# A helical minibinder against cytosolic iron-sulfur assembly component 2A

The starting design is a 75-residue minibinder that lays two helices against its target, metazoan cytosolic iron-sulfur assembly component 2A. Every structure and binding effect here comes from computation rather than measurement.

Target sequence: MERVSGLLSRTLNRVLWLSGLFERGAARQPRIMEEKALEVYDLIRTIRDPEKPNTLEELEVVSESCVEVQEINEEDYLVIIRFTPTVPHCSLATLIGLCLRVKLQRCLPFKHKLEIYISEGTHSTEEDINKQINDKERVAAAMENPNLREIVEQCVLEPD

Starting design: GDEESDDEEEERERRRKREEEVFEFLMDLAKDFKKAIAGRKGDSSPYAARILKAFEAFAEDMEEQYERRKEELEQ

Backbone model:
Amino acid sequence: MERVSGLLSRTLNRVLWLSGLFERGAARQPRIMEEKALEVYDLIRTIRDPEKPNTLEELEVVSESCVEVQEINEEDYLVIIRFTPTVPHCSLATLIGLCLRVKLQRCLPFKHKLEIYISEGTHSTEEDINKQINDKERVAAAMENPNLREIVEQCVLEPD
Amino acid sequence: GDEESDDEEEERERRRKREEEVFEFLMDLAKDFKKAIAGRKGDSSPYAARILKAFEAFAEDMEEQYERRKEELEQ
């Protein structure tokens, strides 16, 4: 019974695996990344701009297309965010980057590495800002300032 | 021995340079916040009041730190 039944079961499983289940697994991986990207977006869209009484979504600083999630290793993900600051000031754009980093470090339920870029399309100034935003040691040292921490906290608090 | 001493000194110099870069960044932020404070009036929401107060505290703190560094260099 088991020898014959086991052989038929293995043959059926192999056919299903080759024709459908393996394909389902591959198709699910891109959908899983899409779902994670939406989860990231849901967290950052409600961050408040430090200068304006609006959220980053309302100001079009971020949009759903700004977030990409890639798998680095099993259950370890790379989150890439490209945002468009409302003002040309280098330091205020960096502050938005700090808010993104703090919100995701606090609230995102999966292990991740985070890269944050400005998508204005200019060359030299954009590169310097992106370098500052992605310098984790500079970010951590800057966040030791209690007054800066308070500013970031006000921006990342949920509005209601 | 000598390897650890060289590595420790190099690491201390990197940390000192990073601290200087962070200070310069915070000073640039304080300058931008002064502009934001100057342009922000009439916004009376509780959020606006809290963030403006935080901007002011930050800018004052950074100006005080700058003056202390300037005095130390003159000594």

On the binder's first helix, Phe25, Leu29 and Phe33 cover the target's Ser91–Leu95 stretch, and Arg18 forms a salt bridge with target Glu137. On the second, Ile51, Ala54, Phe55 and Phe58 gather around target Ile151, while Tyr47 and Arg50 meet target Gln154. Each mutant changes binder residues and is compared with the baseline, the best design so far.

## The faces along Leu95 and Ile151

Q: What happens when Arg50, on the second helix, is mutated to His?

A: The mutant is predicted to bind worse. His50 still rests against target Gln154, but its hydrogen bond goes to target Glu150 instead. A longer, more flexible side chain may be better placed to bond with Gln154.

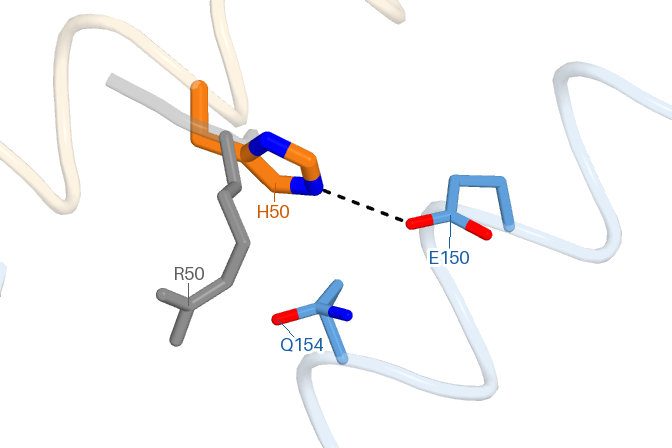
Arg50 to His beside target Glu150 and Gln154, with the old side chain gray, the new one orange and target residues blue. In every panel, a dashed line is a polar contact in that particular model; the text goes by what most predictions agree on, which may be fewer bonds.

Q: What about Phe33 to Gly, on the first helix?

A: Predicted affinity rises, and this mutant becomes the baseline. The ring lay against target Leu92, Leu95 and Ile151, whereas glycine makes no lasting contact. Lost contacts cannot explain a gain, though the ring may have crowded the interface.

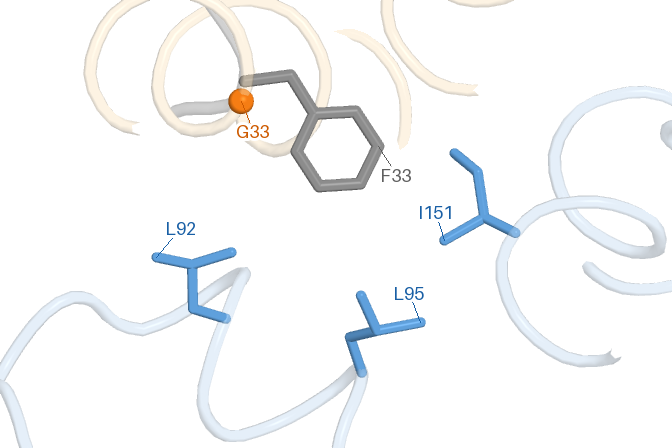
Phe33 to Gly, with target Leu92, Leu95 and Ile151.

Q: How do Phe25 to Gln, Ile51 to Tyr and Phe55 to Trp fare together?

A: They come out behind in the prediction. Position 25 leaves the target's Ser91, Thr94 and Leu98 for Arg138. Tyr51 gains a hydrogen bond to target Glu51, and Trp55 shifts from target Pro50 and Ile151 to Ser91, Leu95 and Leu148. Losing the nonpolar cover at 25 may hurt, but no mutation is isolated.

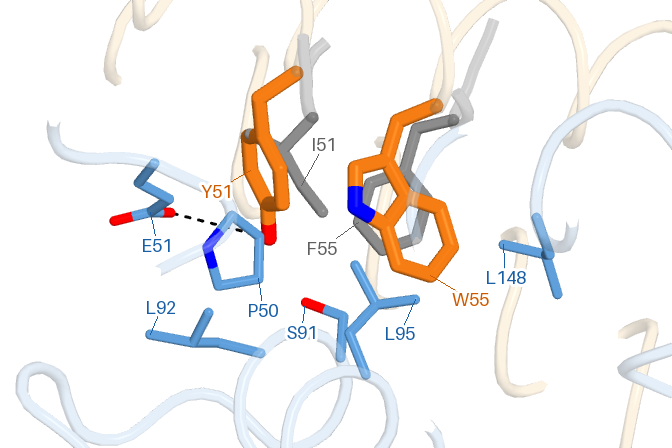
Ile51 to Tyr and Phe55 to Trp near target Pro50, Glu51, Leu95 and Leu148, with the old binder laid onto the new pose.

Q: And Ile51 to Trp alone?

A: Predicted affinity falls. Isoleucine touched target Gln154, and tryptophan adds Pro50, Ile151 and Cys155. However, binder Tyr47 loses Gln154 and binder Ala54 loses Ile151, suggesting that the large ring displaces its neighbors.

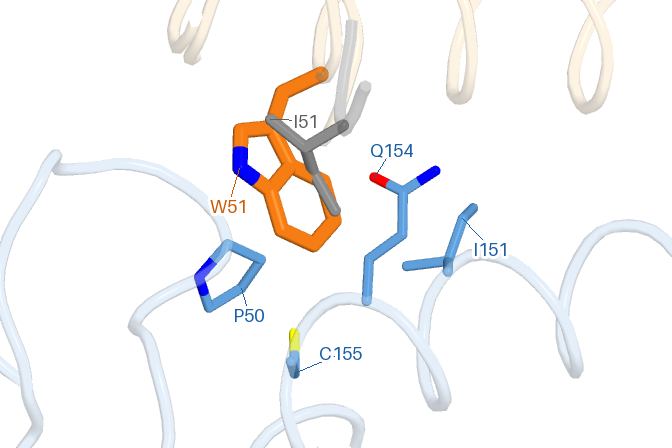
Ile51 to Trp among target Pro50, Ile151, Gln154 and Cys155.

Q: What does Phe25 to Pro do?

A: This mutant is predicted to bind far worse. Proline abandons the target's Ser91, Thr94 and Leu98 and touches only Gln132, while binder Arg18 loses its salt bridge. Besides removing a broad nonpolar surface, proline probably distorts the helix, since it lacks a backbone NH.

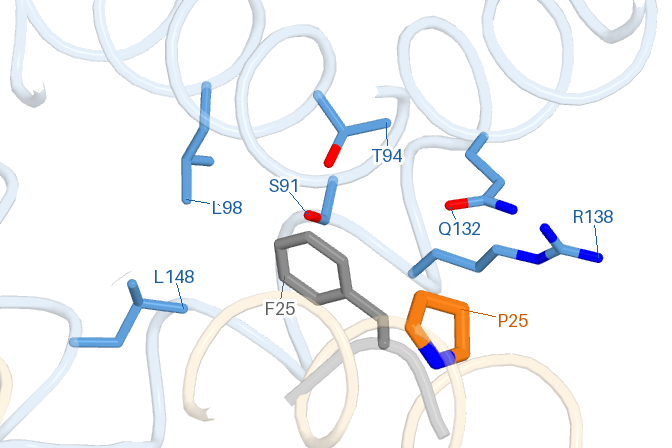
Phe25 to Pro, with target Ser91, Thr94, Leu98 and Gln132.

Q: What follows from Asp32 to Met with Ala57 to Ser?

A: The pair comes out behind in the prediction. Asp32 lay against target His89 and Leu92 and hydrogen-bonded to Ser91, which methionine only grazes. Position 57 brushes target Asn147 either way. Binder Val22 and Phe25 also lose contacts, so the cause is uncertain.

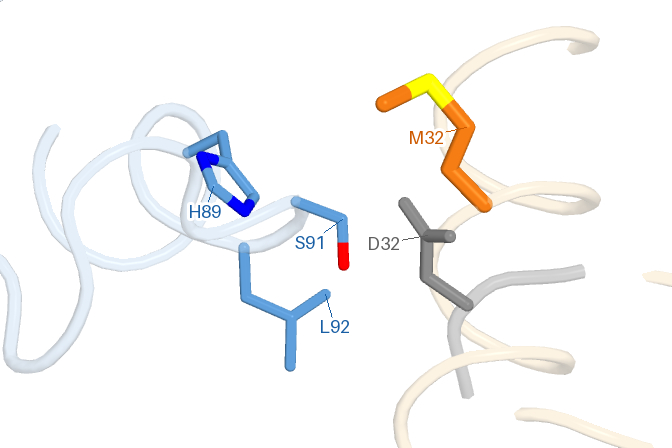
Asp32 to Met beside target His89, Ser91 and Leu92.

## Around Gln154 and Arg138

Q: How does Tyr47 to Trp with Ala54 to Leu compare?

A: It is predicted to bind better and becomes the baseline. Trp47 keeps the target's Arg48 and Gln154, adds Pro50 and Cys155, and moves its hydrogen bond from the backbone of Asp49 to that of Gln154. Leu54 retains target Glu150 and Ile151 and also reaches Gln154. Both plausibly fill spare room, though their shares are unknown.

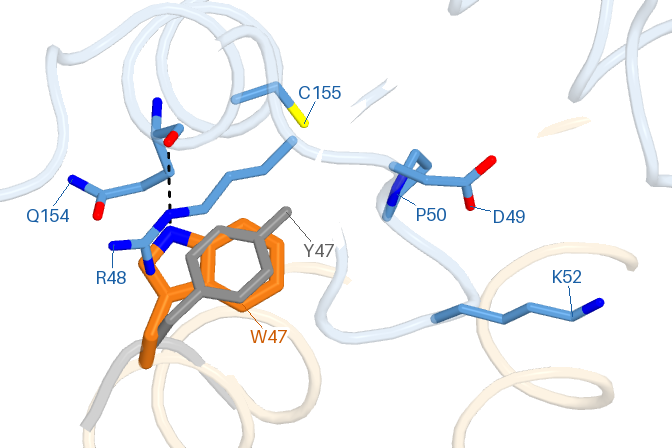
Tyr47 to Trp, with target Arg48, Asp49, Pro50, Gln154 and Cys155.

Q: What about Glu21 to Arg with Leu26 to Phe?

A: Predicted affinity falls sharply. A salt bridge with target Arg138 gives way to two neighboring positive charges. Phe26 keeps target Leu148 but trades Asn145 for Ala141 and Ala142. Repulsion or altered packing could contribute, and this mutant cannot separate them.

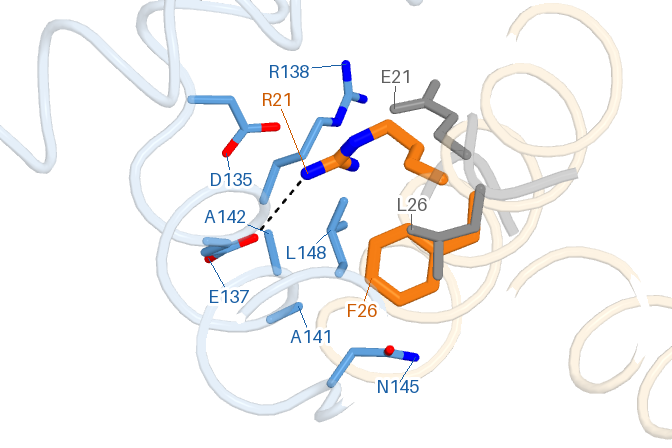
Leu26 to Phe and Glu21 to Arg, with target Arg138, Ala141, Ala142, Asn145 and Leu148.

Q: Does Glu20 to Arg matter?

A: Predicted binding is about the same, so the baseline stays. Neither side chain holds a contact with the target, which probably explains why reversing the charge is tolerated.

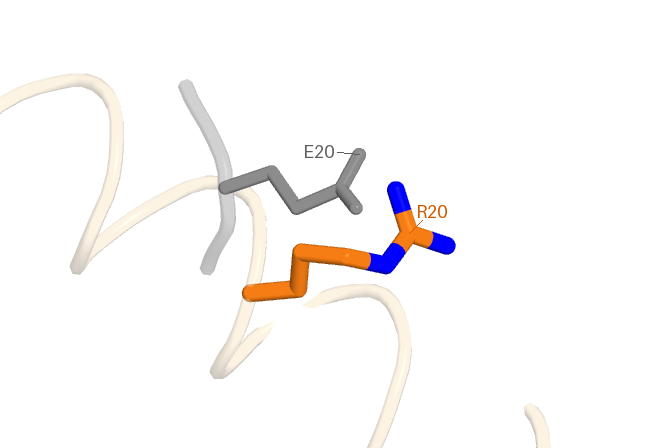
Glu20 to Arg, with no target residue near enough to draw.

Q: What happens with Arg18 to Met, Arg50 to Lys and Ile51 to Met?

A: The trio comes out ahead in the prediction and is carried forward. Met18 gives up the salt bridge but still lies against target Glu137 and Arg138. Lys50 keeps the hydrogen bond to target Gln154 and also nestles against it. Met51 adds target Pro50 to Ile151, while binder Trp47 now bonds to the backbone of target Asp49 and Lys52. Flexible chains may let this region settle, but no single mutation can take the credit.

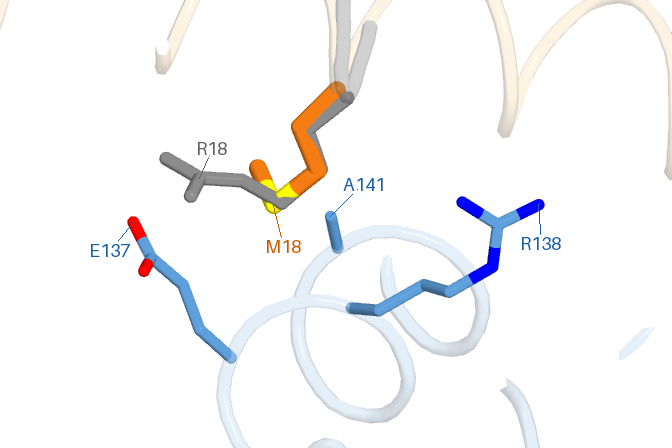
Arg18 to Met beside target Glu137, Arg138 and Ala141.

## The first helix, from His89 to Arg138

Q: What does Asp32 to Glu do?

A: Predicted affinity holds level. Glutamate keeps target His89 but loses Leu92 and the hydrogen bond to Ser91. Binder Asp28 now bonds to Ser91, perhaps compensating.

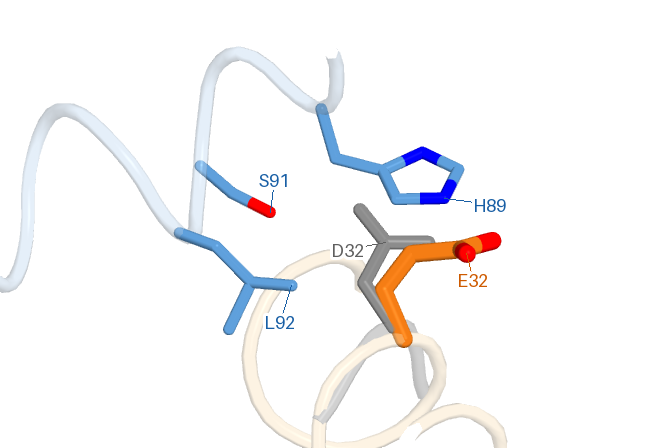
Asp32 to Glu, with target His89, Ser91 and Leu92.

Q: And Leu29 to Val?

A: The prediction hardly moves. The shorter chain keeps target Ser91 but no longer reaches Leu92 or Leu95. Binder Phe55 picks up Leu95, which may offset the loss.

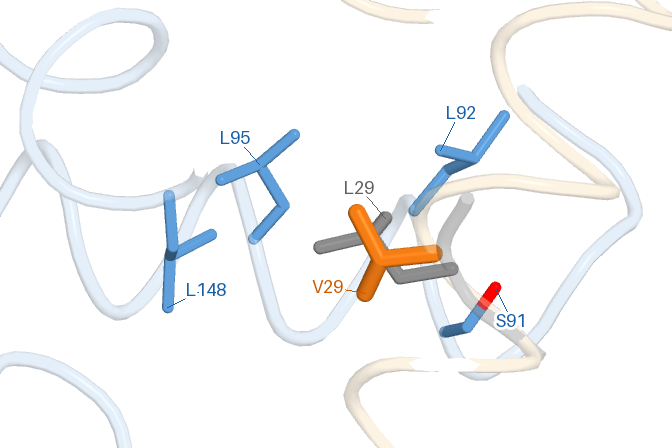
Leu29 to Val, with target Ser91, Leu92, Leu95 and Leu148.

Q: How do Leu26 to Trp and Asp32 to Val fare?

A: They are predicted to bind about as well as the baseline. Trp26 keeps target Asn145, loses Leu148, and meets Ala142, hydrogen-bonding to its backbone. Val32 stays against target His89 and Leu92 while binder Asp28 takes over Ser91. A large ring can apparently fit at 26.

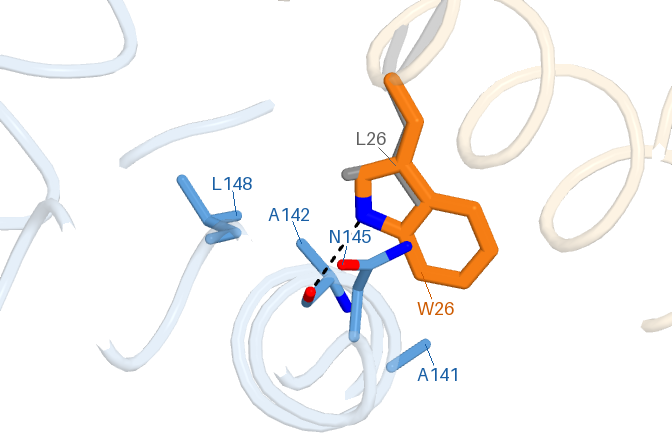
Leu26 to Trp among target Ala141, Ala142, Asn145 and Leu148.

Q: What if Leu29 to Val, Asp32 to Glu and Tyr66 to Met are combined?

A: Predicted affinity is essentially unchanged. Val29 again sheds target Leu92 and Leu95, with binder Phe55 covering the latter. Glu32 touches target His89 and Leu92 without bonding to Ser91, and position 66 stays out of contact.

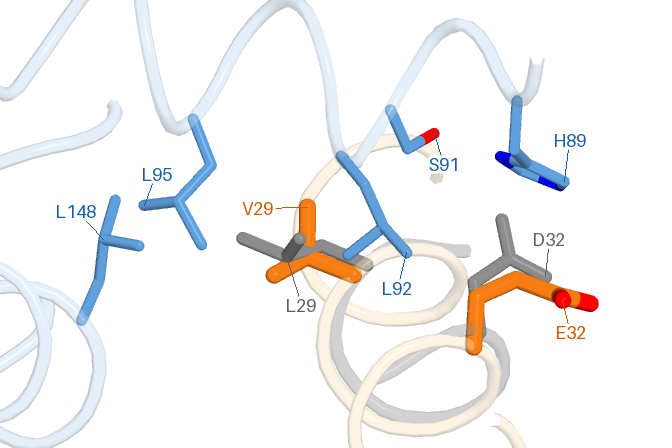
Leu29 to Val and Asp32 to Glu near target His89, Ser91, Leu92 and Leu95.

Q: What about Asp32 to Glu with Gly39 to Arg?

A: This mutant comes out even in the prediction. Glu32 keeps only target His89, and binder Asp28 again bonds to Ser91. Like the glycine it replaces, Arg39 finds no steady partner.

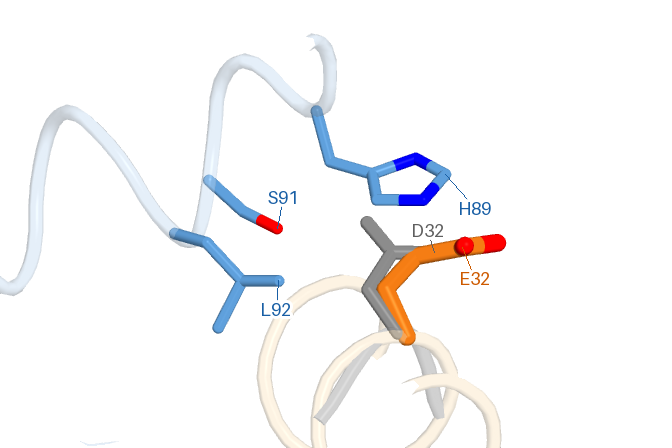
Asp32 to Glu beside target His89, Ser91 and Leu92.

Q: How do Glu21 to Lys, Glu24 to Asp and Gly39 to Arg compare?

A: Predicted binding stays about level. Lys21 loses the salt bridge and lies against target Arg138 despite their like charges. Position 24 remains out of contact, and Arg39 only skims target His89. Charge reversal at 21 therefore seems insufficient to explain the earlier drop with Arg21 and Phe26.

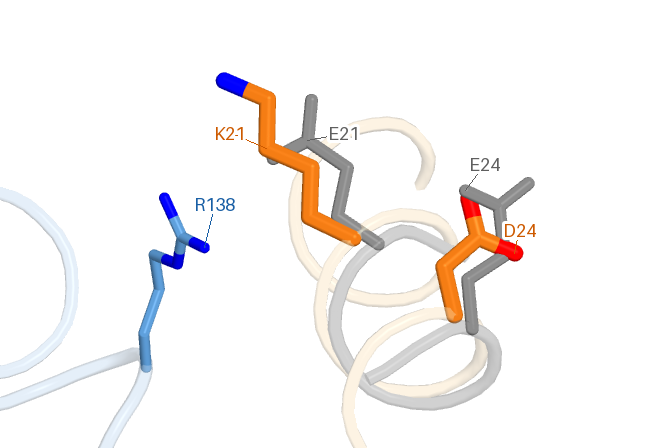
Glu21 to Lys and Glu24 to Asp, with target Arg138.

Q: What does Asp32 to Tyr do?

A: Predicted affinity shows no clear change. The ring keeps target His89 and Leu92, and the Ser91 hydrogen bond passes to binder Asp28. Position 32 appears permissive, so losing its hydrogen bond is unlikely by itself to explain the Met32 and Ser57 result.

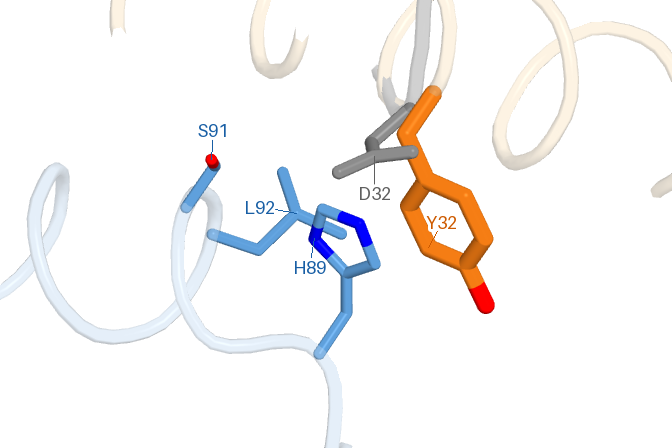
Asp32 to Tyr, with target His89, Ser91 and Leu92.

## The Arg48–Pro53 loop and the binder's outer surface

Q: What follows from Ser45 to Phe, Trp47 to Tyr and Leu54 to Trp?

A: The mutant is predicted to bind far worse. Tyr47 keeps target Pro53 and the Asp49 backbone bond, but loses Arg48, Gln154, Cys155 and the Lys52 backbone bond. Trp54 trades target Ile151 for Gln154, and Phe45, in the binder's loop, loses serine's faint touch on Pro53. The thinner packing at 47 and 54 is a plausible cause, though neither is isolated.

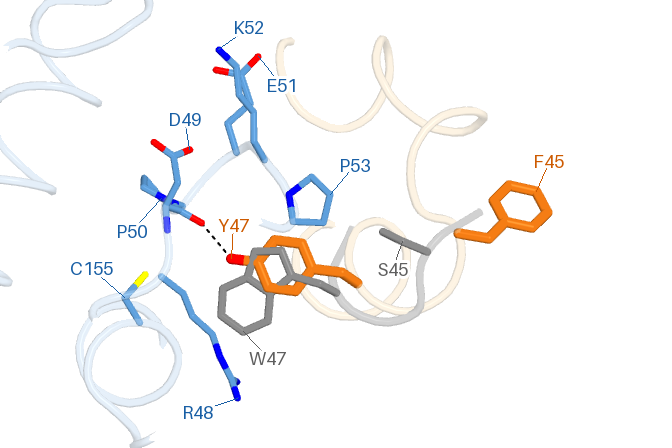
Trp47 to Tyr and Ser45 to Phe, with target Arg48, Asp49, Lys52, Pro53 and Cys155.

Q: And Glu24 to Asp with Glu64 to Gln?

A: The prediction is much the same. Neither position has a steady target contact before or after, so little effect is expected.

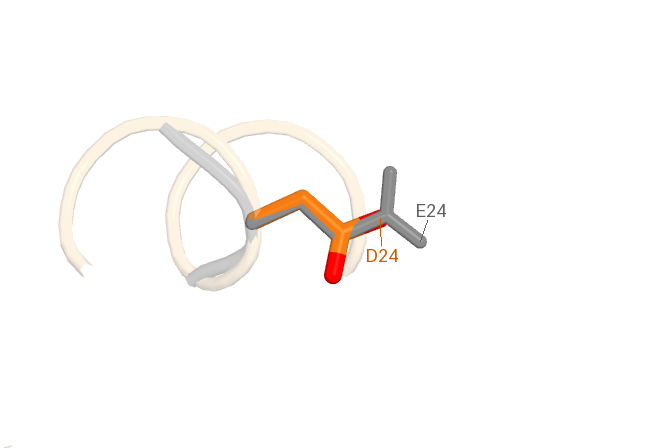
Glu24 to Asp, with no target residue near enough to draw.

## The whole interface

The best design carries Arg18 to Met, Phe33 to Gly, Tyr47 to Trp, Arg50 to Lys, Ile51 to Met and Ala54 to Leu. It is predicted to bind far better than the start, with a confidently modelled interface.

Final design: GDEESDDEEEERERRRKMEEEVFEFLMDLAKDGKKAIAGRKGDSSPWAAKMLKLFEAFAEDMEEQYERRKEELEQ

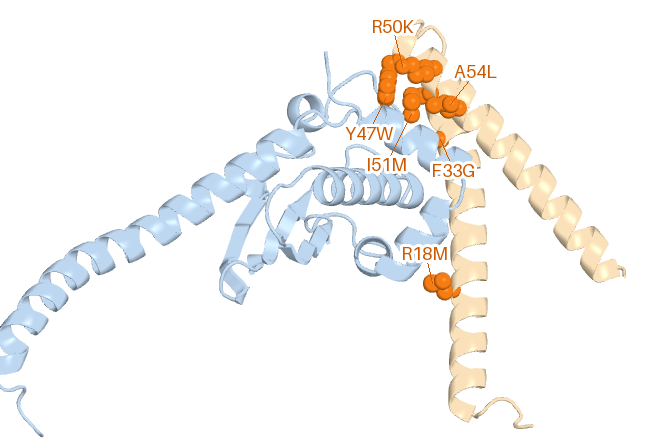
The final complex, with the target pale blue, the binder pale orange and side chains that differ from the start as orange spheres.

The predictions favor a broad nonpolar side chain, Phe, at binder position 25, over the target's Ser91, Thr94 and Leu98. At 33 they prefer Gly to Phe. On the second helix they favor Trp47, bridging the target's Arg48–Pro53 loop and Cys155, together with Leu54 against target Ile151. They also favor a long hydrogen-bond donor at 50 for target Gln154 and a flexible nonpolar Met at 51, adopted alongside Met18.

Binder positions 20, 24, 39, 64 and 66 look tolerant, as does 32 with Glu, Val or Tyr, and Val can stand in at 29. The predictions argue against Pro at 25, His at 50 and Trp at 51. They also disfavor, as combinations, Gln25 with Tyr51 and Trp55, Met32 with Ser57, Arg21 with Phe26, and Phe45 with Tyr47 and Trp54.